# Design review: a nanobody for a RelE/ParE-family toxin

This site asks a binder to solve three chemical problems at once. A greasy pocket between helices wants nonpolar side chains, a cluster of aspartates beside it wants positive charge, and a group of basic residues on the other flank wants the opposite. A side chain that suits one zone can be quite wrong a few residues away.

The target was a type II toxin-antitoxin system toxin of the RelE/ParE family, from Enterobacterales. The binder was a nanobody, a single antibody domain that makes contact through three loops, CDR1, CDR2 and CDR3. Structures and binding verdicts alike were computed from modelled interfaces; none was measured.

Target sequence: MKCSNHYYNSRHNEKGLFMGFTLYVHKRFDRVFKKTRLTDSVLCYAEGDVITGVFEADLGGGVIKKRLALHQGKRGGVRTVIFFRQGTNLVYYDGWVKNLSRKYAREIDEDQLDTYRDVARMFFRANSEVMSLLVRSGMVREVKCNEN

Starting binder sequence: QVQLQESGGGLVQPGGSLRLSCAASGFTEYIGVVGWFRQAPGKEREFVAASRWSGSRTNYADSVKGRFTISTDNAKNTVYLQMNSLNSGDTAVYYCAAELFVPWPYSNPDEYNYWGQGTQVTVSS

The two are predicted to dock like this:
């Protein structure tokens, strides 16, 4: 049964779902998508998908591959690498814009996956003091998904 | 919060060797990468070597490849720089650097937020 992911759109706790997770965006993610029109509202919507198990692939170690639509334009879209486990914050870490003119999709090789798992592990161990340090240093930014 | 302290600098003859150490404390479980940089008088700080904290990936400046080796001892929260075949161009203050939550041993000093105070290496002519 799919749990609701719309607590950010309502004050009600529908079906008992409580949205206590904090969404972070790593500076690497912002660098990769600097020239795209990928907005925080798209990231907030996709967070709900990830929490309820809607994503392209679970790559292990809390590393998730999720497709996001860029606007309503072409089917190029973007691929994102997200760090998430139930009961943890969600971090957008990396990604790429899909090039539809290429016959072979970009895949994450084993060496790159190893690096993703290393960073994910660190985020899963981080407490609030460490996360605050990362925000102040500009390593990550917090996204508030509530209305306003 | 991450504190880094270098040691092992000194005076050495050309062709000689030195081993630098850098002890880390505070938030060490979140260190992703460590590196060594150096600065000669009147010059900008330059990259020497960097490593993942785990030691699984390294990056070296071309000028030191084959002569310098970076390594880590996570049990002692220490990173080392073994410097062999030293020459006068290696004279500089050597700085240890670290960054949290990144896996790539970047050569750009702006990627590192935590720095030691430096240790002098002098290669006598």
């Amino acid at each position: 049964m799919k749990c609701s992911n719309h607590y950010y759109n309502s004050r009600h706790n529908e079906k008992g779902l409580f949205m206590g997770f904090t969404l972070y965006v790593h500076k690497r993610f912002d660098r990769v998508f600097k020239k795209t029109r990928l907005t925080d509202s798209v990231l907030c919507y996709a967070e709900g998908d990830v929490i309820t198990g809607v994503f392209e692939a679970d790559l292990g170690g809390g590393v998730i591959k999720k497709r996001l639509a860029l606007h309503q334009g072409k089917r190029g879209g973007v691929r994102t690498v997200i760090f998430f486990r139930q009961g943890t914050n969600l971090v957008y870490y990396d990604g790429w814009v899909k090039n539809l003119s290429r016959k072979y999709a970009r895949e994450i090789d084993e060496d790159q996956l190893d690096t993703y798992r290393d960073v994910a592990r660190m985020f899963f161990r981080a407490n609030s003091e460490v996360m605050s340090l990362l925000v102040r240093s500009g390593m990550v930014r917090e996204v508030k998904c509530n209305e306003n | 919060q991450v504190q880094l302290q270098e040691s092992g600098g000194g005076l050495v003859q050309p062709g000689g060797s030195l081993r630098l150490s850098c002890a880390a404390s505070g938030f060490t479980e979140y260190i992703g990468v460590v590196g060594w940089f150096r600065q000669a008088p009147g010059k900008e700080r330059e990259f020497v070597a960097a490593s993942r904290w785990s030691g699984s990936r390294t990056n070296y400046a071309d000028s030191v490849k084959g002569r310098f080796t970076i390594s880590t001892d996570n049990a002692k929260n220490t990173v080392y720089l073994q410097m062999n075949s030293l020459n006068s161009g290696d004279t500089a203050v050597y700085y240890c650097a670290a960054e949290l939550f990144v896996p790539w041993p970047y050569s750009n000093p702006d990627e590192y937020n935590y720095w030691g105070q430096g240790t002098q290496v002098t290669v006598s002519s």

Both chains are numbered sequentially from their first residue, not by an antibody scheme. In the starting model, the binder's Phe101, in CDR3, sat in the greasy pocket formed by the target's Met122, Phe123, Ala126, Val130 and Leu134. The binder's Tyr30, in CDR1, lay alongside, while Arg52 and Arg57, in CDR2, faced the target's Asp111, Asp114 and Asp118.

## The greasy pocket and its rim

The first variant carried two CDR3 mutations, Phe101 to Ile and Tyr114 to Leu. Phe101 filled the pocket just described, and Tyr114 made only slight contact with the target's Leu133. The binder bearing both mutations was predicted to stick to the target worse than the current lead, so the starting design stayed in place. The model gave no reliable placement for either new side chain. Ile is smaller than Phe and not aromatic, so it may have filled the pocket less well, though the pair cannot be separated.

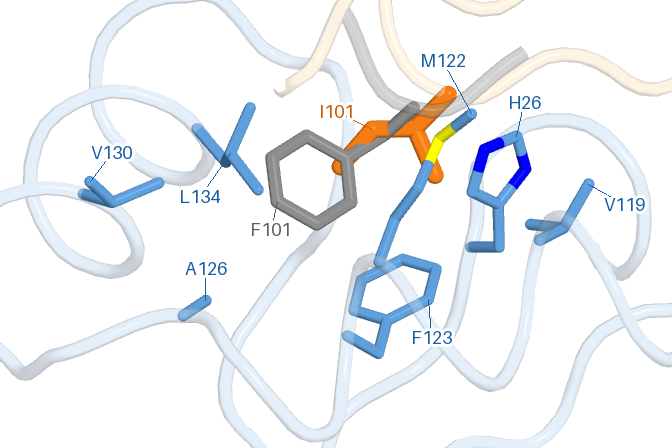
Close-up of Phe101 to Ile, with the old side chain gray, the new one orange and the target's residues, including Met122, Phe123, Val130 and Leu134, blue. Only one of the repeated predictions is pictured each time, with dashes for its possible hydrogen bonds; the text counts only contacts that most of the models share.

The next variant combined Tyr30 to Leu with Phe101 to Leu. Tyr30 packed against the target's Arg125, Ala126 and Val130, and its side chain hydrogen-bonded to the backbone of Arg125. The doubly mutated form was predicted to grip the target far less tightly, and the lead was unchanged. No trustworthy contacts could be read for either leucine. Leu cannot make a side-chain hydrogen bond as Tyr does, which may be part of the loss.

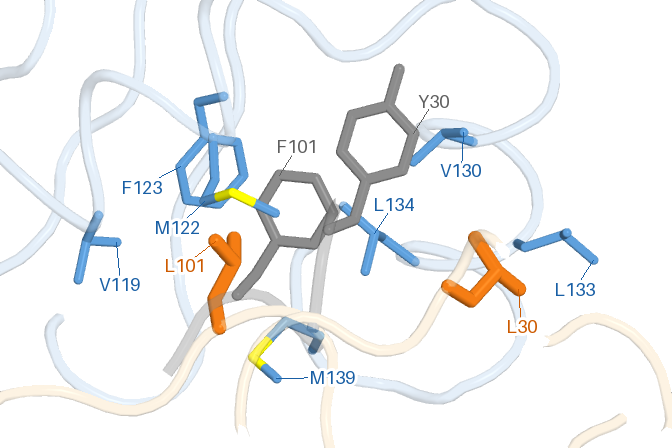
Close-up of Phe101 to Leu and Tyr30 to Leu, near the target's Met122, Phe123, Val130 and Leu133.

A single mutation followed, Ile31 to Trp, in CDR1. Ile31 made only light contact with the target's Met122. Should this mutation be made, recognition of the target was predicted to deteriorate greatly, and the lead held. The new side chain could not be placed with confidence. Trp is much larger than Ile, and its bulk may have been hard to accommodate at the rim.

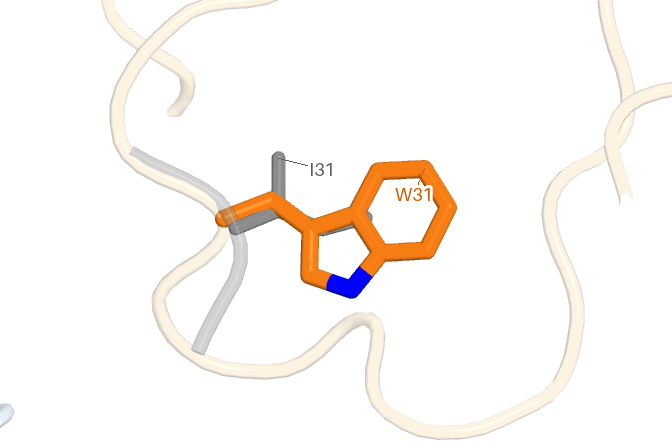
Close-up of Ile31 to Trp, with the variant laid onto the earlier design's pose and no target residue close enough to be drawn.

Glu99 to Ser and Phe101 to Tyr came together, both in CDR3. Glu99 packed against the target's Met139, and Phe101 still occupied the pocket. In this variant the predicted bond with the target was weaker than in the current lead, which was kept. Neither new residue had a dependable position. Tyr adds a polar hydroxyl to the ring, which may suit a nonpolar pocket poorly, but the change at Glu99 could also have contributed.

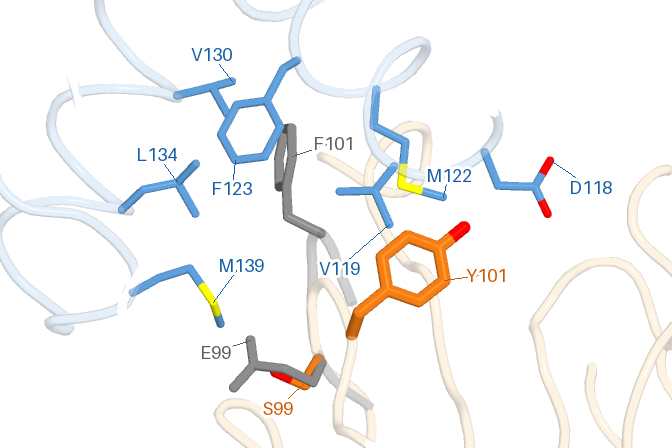
Close-up of Phe101 to Tyr and Glu99 to Ser, with the variant laid onto the earlier design's pose near the target's Met122, Phe123, Leu134 and Met139.

Phe101 to Arg was then made alone, replacing the same pocket-filling ring. With this mutation, the binder was predicted to grip the target far worse, and the lead did not change. The model could not settle on contacts for Arg101. Here the effect belongs to one position, and the likely reason is that a positive charge is costly to bury among nonpolar side chains.

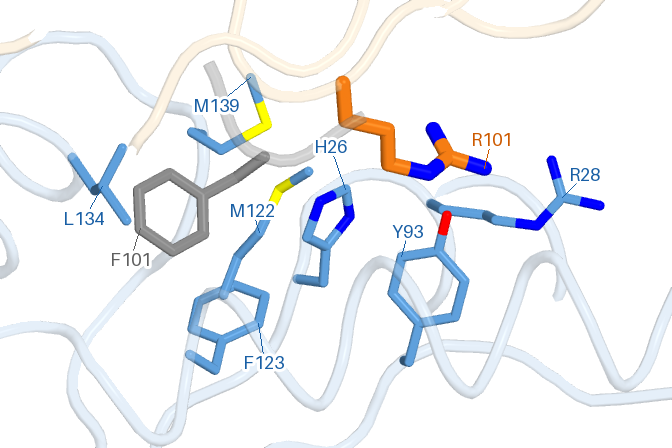
Close-up of Phe101 to Arg, with the variant laid onto the earlier design's pose near the target's Arg28, Met122, Phe123 and Leu134.

Arg52 to Phe and Phe101 to Leu were paired next. Arg52 formed salt bridges with the target's Asp114 and Asp118; Phe101 was in the pocket as before. The binder bearing both was predicted to stick to the target about as well as the current lead, and it was not carried forward. Phe52 packed against the target's Thr115, while Leu101 kept contact with Met122, Phe123 and Leu134. Leu is nonpolar too, so it may have preserved enough of the pocket contact, with Phe52 offsetting some of the lost charge pairing.

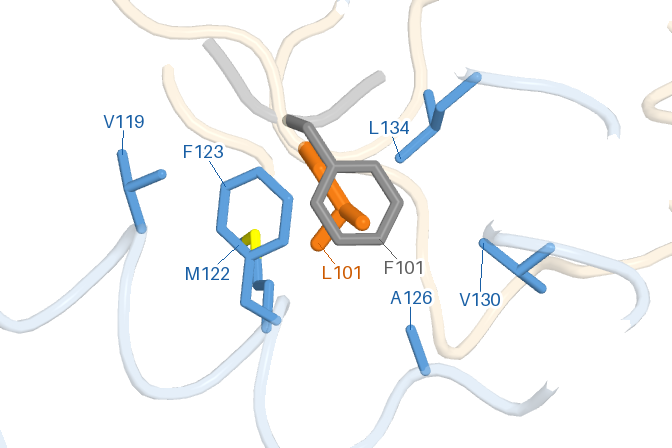
Close-up of Phe101 to Leu, near the target's Met122, Phe123, Ala126, Val130 and Leu134.

## The CDR3 tip, between the pocket and Tyr93

Farther along CDR3, Trp104 to Phe was combined with Tyr106 to Glu. Trp104 had no steady contact with the target, and Tyr106 only brushed its Arg28. This form of the binder was predicted to grip the target more tightly, and it became the current lead. Phe104 packed against the target's Arg28 and Thr115, and the backbone of the binder's Phe101 gained a hydrogen bond to Tyr93. Glu106 made no steady contact. The smaller aromatic ring may have settled better at this spot, though the two mutations were not separated.

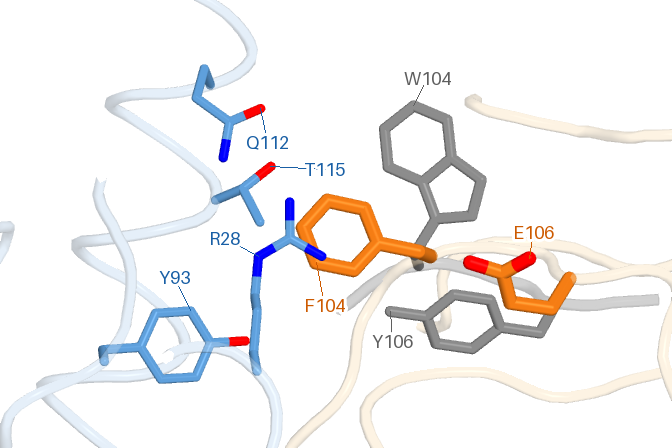
Close-up of Trp104 to Phe and Tyr106 to Glu, near the target's Arg28, Tyr93, Gln112 and Thr115.

On this new lead, Val102 to Thr was joined to Ser107 to Thr. Val102 packed against the target's Met139, while Ser107 had no steady contact. Should both be made, recognition of the target was predicted to deteriorate, so the lead remained. Neither threonine made steady contact, and the backbone hydrogen bond from Phe101 to the target's Tyr93 disappeared. That loss may explain the drop, but not which mutation caused it.

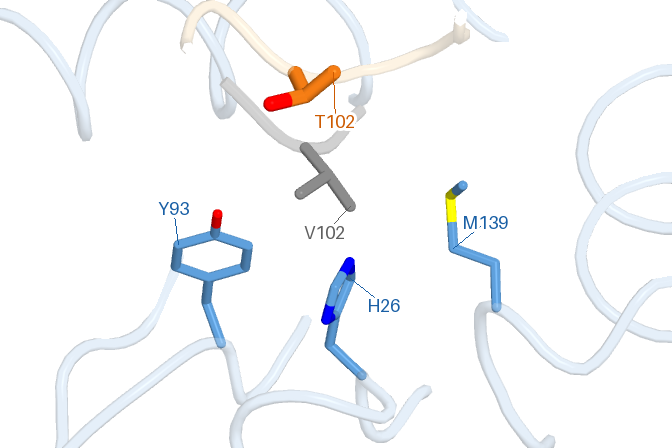
Close-up of Val102 to Thr, near the target's His26, Tyr93 and Met139.

Glu29 to Phe, in CDR1, then came with Phe101 to Trp. Glu29 lightly touched the target's Met122 and Arg125. Phe101 packed in the pocket and kept its backbone hydrogen bond to Tyr93. In this variant the bond with the target was predicted to be far weaker than in the current lead, which stayed. The new contacts could not be read reliably. Trp is larger than Phe and may have overfilled the pocket, but Phe29 is an equally open suspect.

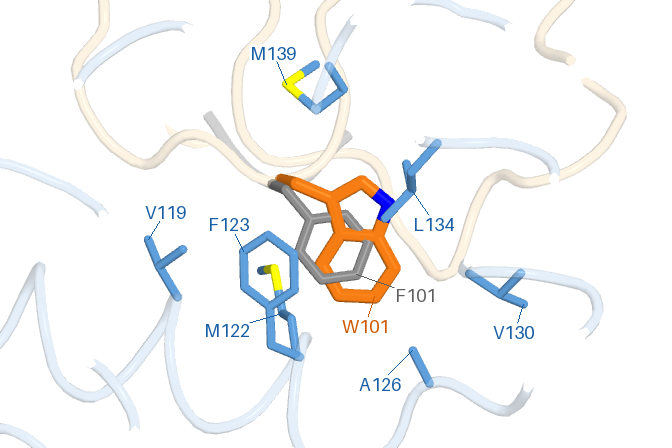
Close-up of Phe101 to Trp, near the target's Met122, Phe123, Ala126, Val130 and Leu134.

Tyr30 to Asp and Leu100 to Gly formed the next pair. Tyr30 packed against the target's Met122, Arg125, Ala126 and Val130 and hydrogen-bonded to the backbone of Arg125; Leu100 made slight contact with Leu133 and Met139. With these mutations, the binder was predicted to grip the target far worse, and the lead stood. No reliable pose emerged for either residue. Asp lacks the aromatic surface that Tyr offered, and Gly has no side chain at all, so lost nonpolar contact is a reasonable inference.

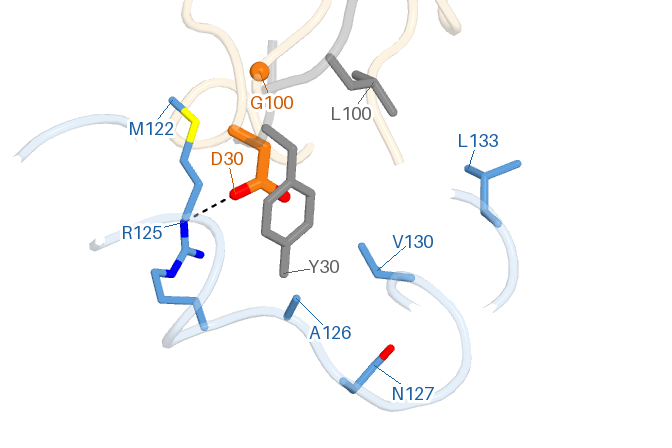
Close-up of Tyr30 to Asp and Leu100 to Gly, near the target's Met122, Arg125, Val130 and Leu133.

## The Tyr93 and Arg28 flank

Val102 to Asn was made alone. Val102 still packed against the target's Met139. The binder bearing this mutation was predicted to stick to the target better than the current lead, and replaced it. Asn102 lightly touched the target's Tyr93, and the binder's Glu106 now formed a salt bridge with Arg28. That pairing of opposite charges may have outweighed the lost packing on Met139.

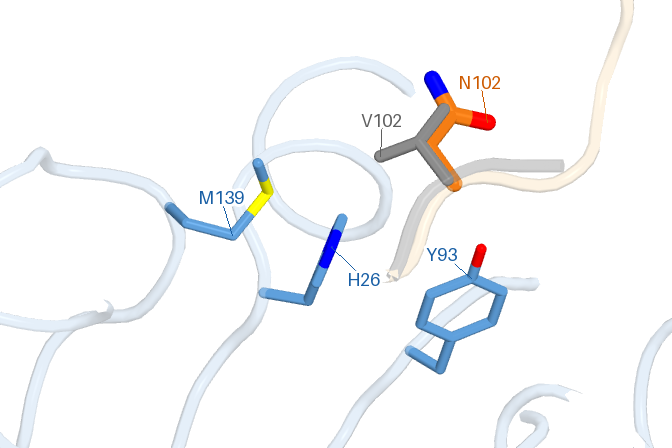
Close-up of Val102 to Asn, near the target's His26, Tyr93 and Met139.

Glu106 to Arg followed, again alone, at the residue now paired with the target's Arg28. This form was predicted to grip the target less tightly, and the lead was retained. Arg106 sat close to Arg28 with the same charge. Phe101 lost its backbone hydrogen bond to Tyr93, and the binder's Glu111 lost a salt bridge with the target's Arg31, while Tyr30 gained packing on Arg125. Repulsion between like charges is the likely reason.

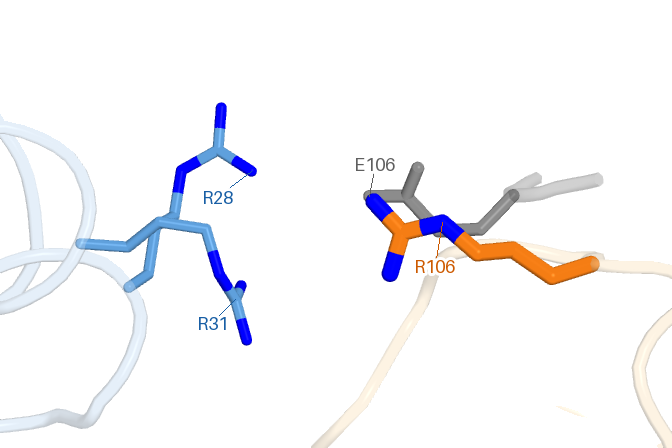
Close-up of Glu106 to Arg, near the target's Arg28 and Arg31.

Glu29 to Gln and Pro103 to Gly were combined next. Glu29 made light contact with the target's Met122 and Arg125, and Pro103 packed against Thr115 and Val119. Should both be made, recognition of the target was predicted to improve, and this variant became the current lead. Gln29 kept the same light contacts. The backbone of Gly103 hydrogen-bonded to the target's Tyr93, as did the side chain of Asn102. Phe101 added packing on Ala126 but lost its own bond to Tyr93, and the binder's Phe27 lost packing on Val130. Gly allows the backbone more freedom than Pro, which may have helped the loop meet Tyr93, though Gln29 was not tested separately.

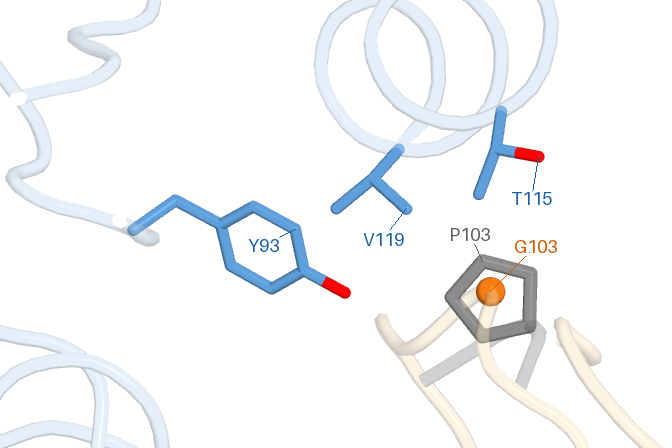
Close-up of Pro103 to Gly, near the target's Tyr93, Thr115 and Val119.

## The Lys27 edge and back to the tip

Pro105 to Leu was paired with Asn113 to Asp, both in CDR3. Pro105 had no steady contact, and Asn113 only grazed the target's Lys27. In this variant the bond with the target was predicted to be about as strong as in the current lead, which was kept. Asp113 formed a salt bridge with Lys27, and Tyr30 regained its hydrogen bond to the backbone of Arg125. Against that, Arg52 lost its salt bridge with Asp118 and Glu99 its packing on Met139. These gains and losses may roughly have cancelled.

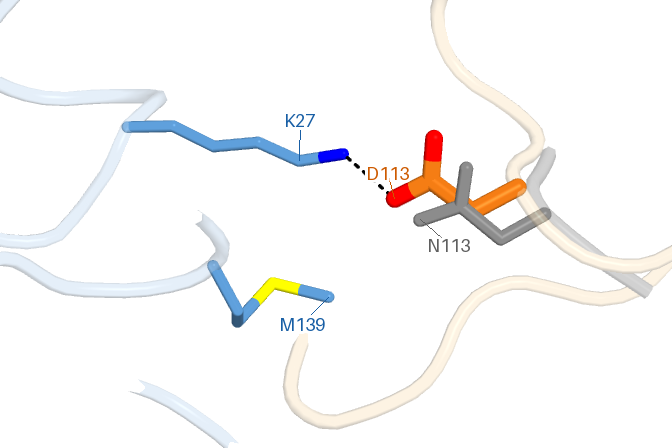
Close-up of Asn113 to Asp, near the target's Lys27 and Met139.

Three CDR3 mutations then came together: Glu99 to Met, Ser107 to Thr and Asn113 to Asp. Glu99 formed a salt bridge with the target's Lys27 and packed on Met139, Ser107 had no steady contact, and Asn113 lightly touched Lys27. With all three, the binder was predicted to grip the target better, and it became the current lead. Met99 and Thr107 made no steady contact, and Asp113 only grazed Lys27 and Met139. Elsewhere, Phe101 gained packing on Met139 and Asn102 on Tyr93. Those additions may account for the gain, but the contacts do not show which mutation mattered.

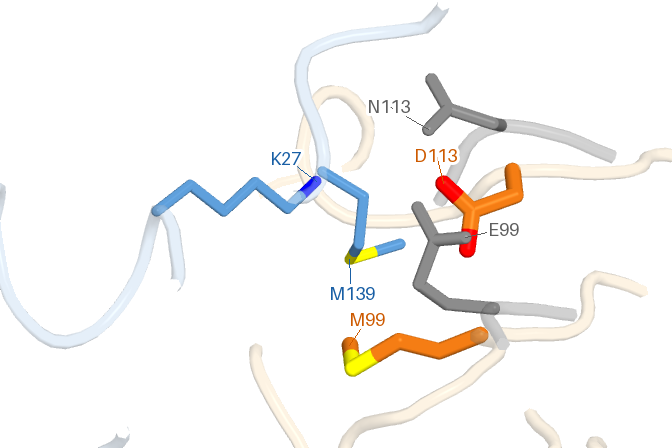
Close-up of Glu99 to Met and Asn113 to Asp, near the target's Lys27 and Met139.

Finally, Asn102 to Leu was joined to Phe104 to Arg. Asn102 hydrogen-bonded to and packed against the target's Tyr93; Phe104 packed against Arg28, Tyr93, Gln112, Thr115 and Tyr116. The binder bearing both was predicted to stick to the target far worse than the current lead, which therefore stood. Leu102 made slight contact with Tyr93 and Val119, and Arg104 hydrogen-bonded to Gln112. Gly103 lost its backbone bond to Tyr93, Phe101 its backbone bond to His26, and Tyr30 its packing on Met122. Replacing an aromatic ring with a positive charge near Arg28 may have been costly, but Leu102 could share the blame.

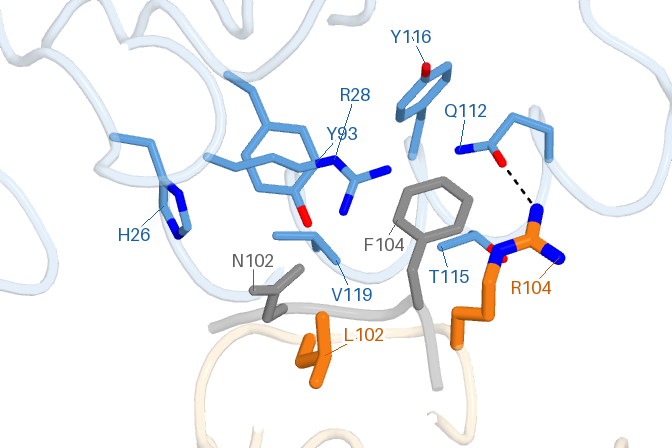
Close-up of Phe104 to Arg and Asn102 to Leu, near the target's Arg28, Tyr93, Gln112, Thr115 and Tyr116.

The best design overall was the triple variant with Met99, Thr107 and Asp113, which also carried the earlier gains: Gln29, Asn102, Gly103, Phe104 and Glu106. It was predicted to bind far better than the starting design, with a confidently modelled interface.

Final binder sequence: QVQLQESGGGLVQPGGSLRLSCAASGFTQYIGVVGWFRQAPGKEREFVAASRWSGSRTNYADSVKGRFTISTDNAKNTVYLQMNSLNSGDTAVYYCAAMLFNGFPETNPDEYDYWGQGTQVTVSS

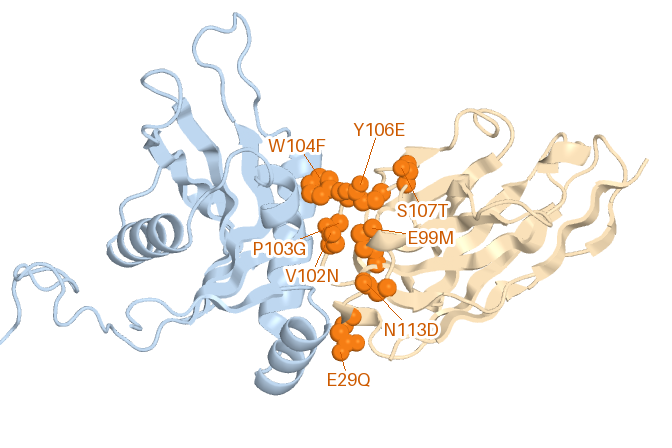
The whole final complex, with the target pale blue, the binder pale orange and the side chains that differ from the start shown as orange spheres.

## What this target wants from a binder

The predictions favor a nonpolar side chain at binder position 101, in the pocket lined by the target's Met122, Phe123, Ala126, Val130 and Leu134. Phe was the best choice seen. Leu held level in one pairing but fell far behind in another that also removed Tyr30. Arg alone was strongly disfavored; Ile, Tyr and Trp also lost ground, always with a second mutation present. Tyr30 looks worth keeping for its packing and its bond to the backbone of Arg125, though both of its replacements came in pairs. Trp at position 31 is best avoided.

On the basic flank, the predictions favor an acidic residue at position 106, facing the target's Arg28 and Arg31, and disfavor Arg there. An aromatic Phe at 104 and a polar Asn at 102 suit the surface around Tyr93. Asn102 earned its place alone, yet Thr102 did not succeed in its pairing, so polarity by itself is not enough. Gly103 appears to help the loop reach Tyr93, with some doubt because Gln29 arrived with it.

Toward the target's Asp111, Asp114 and Asp118, the final model relies on positive charge from Arg52 and Arg57. Arg57 was never varied, and Phe52 held level alongside Leu101, so Arg52 is a sensible choice rather than a proven necessity. Positions 99, 107 and 113 leave the most open questions: their mutations helped as a set, and testing them singly would be a useful next step.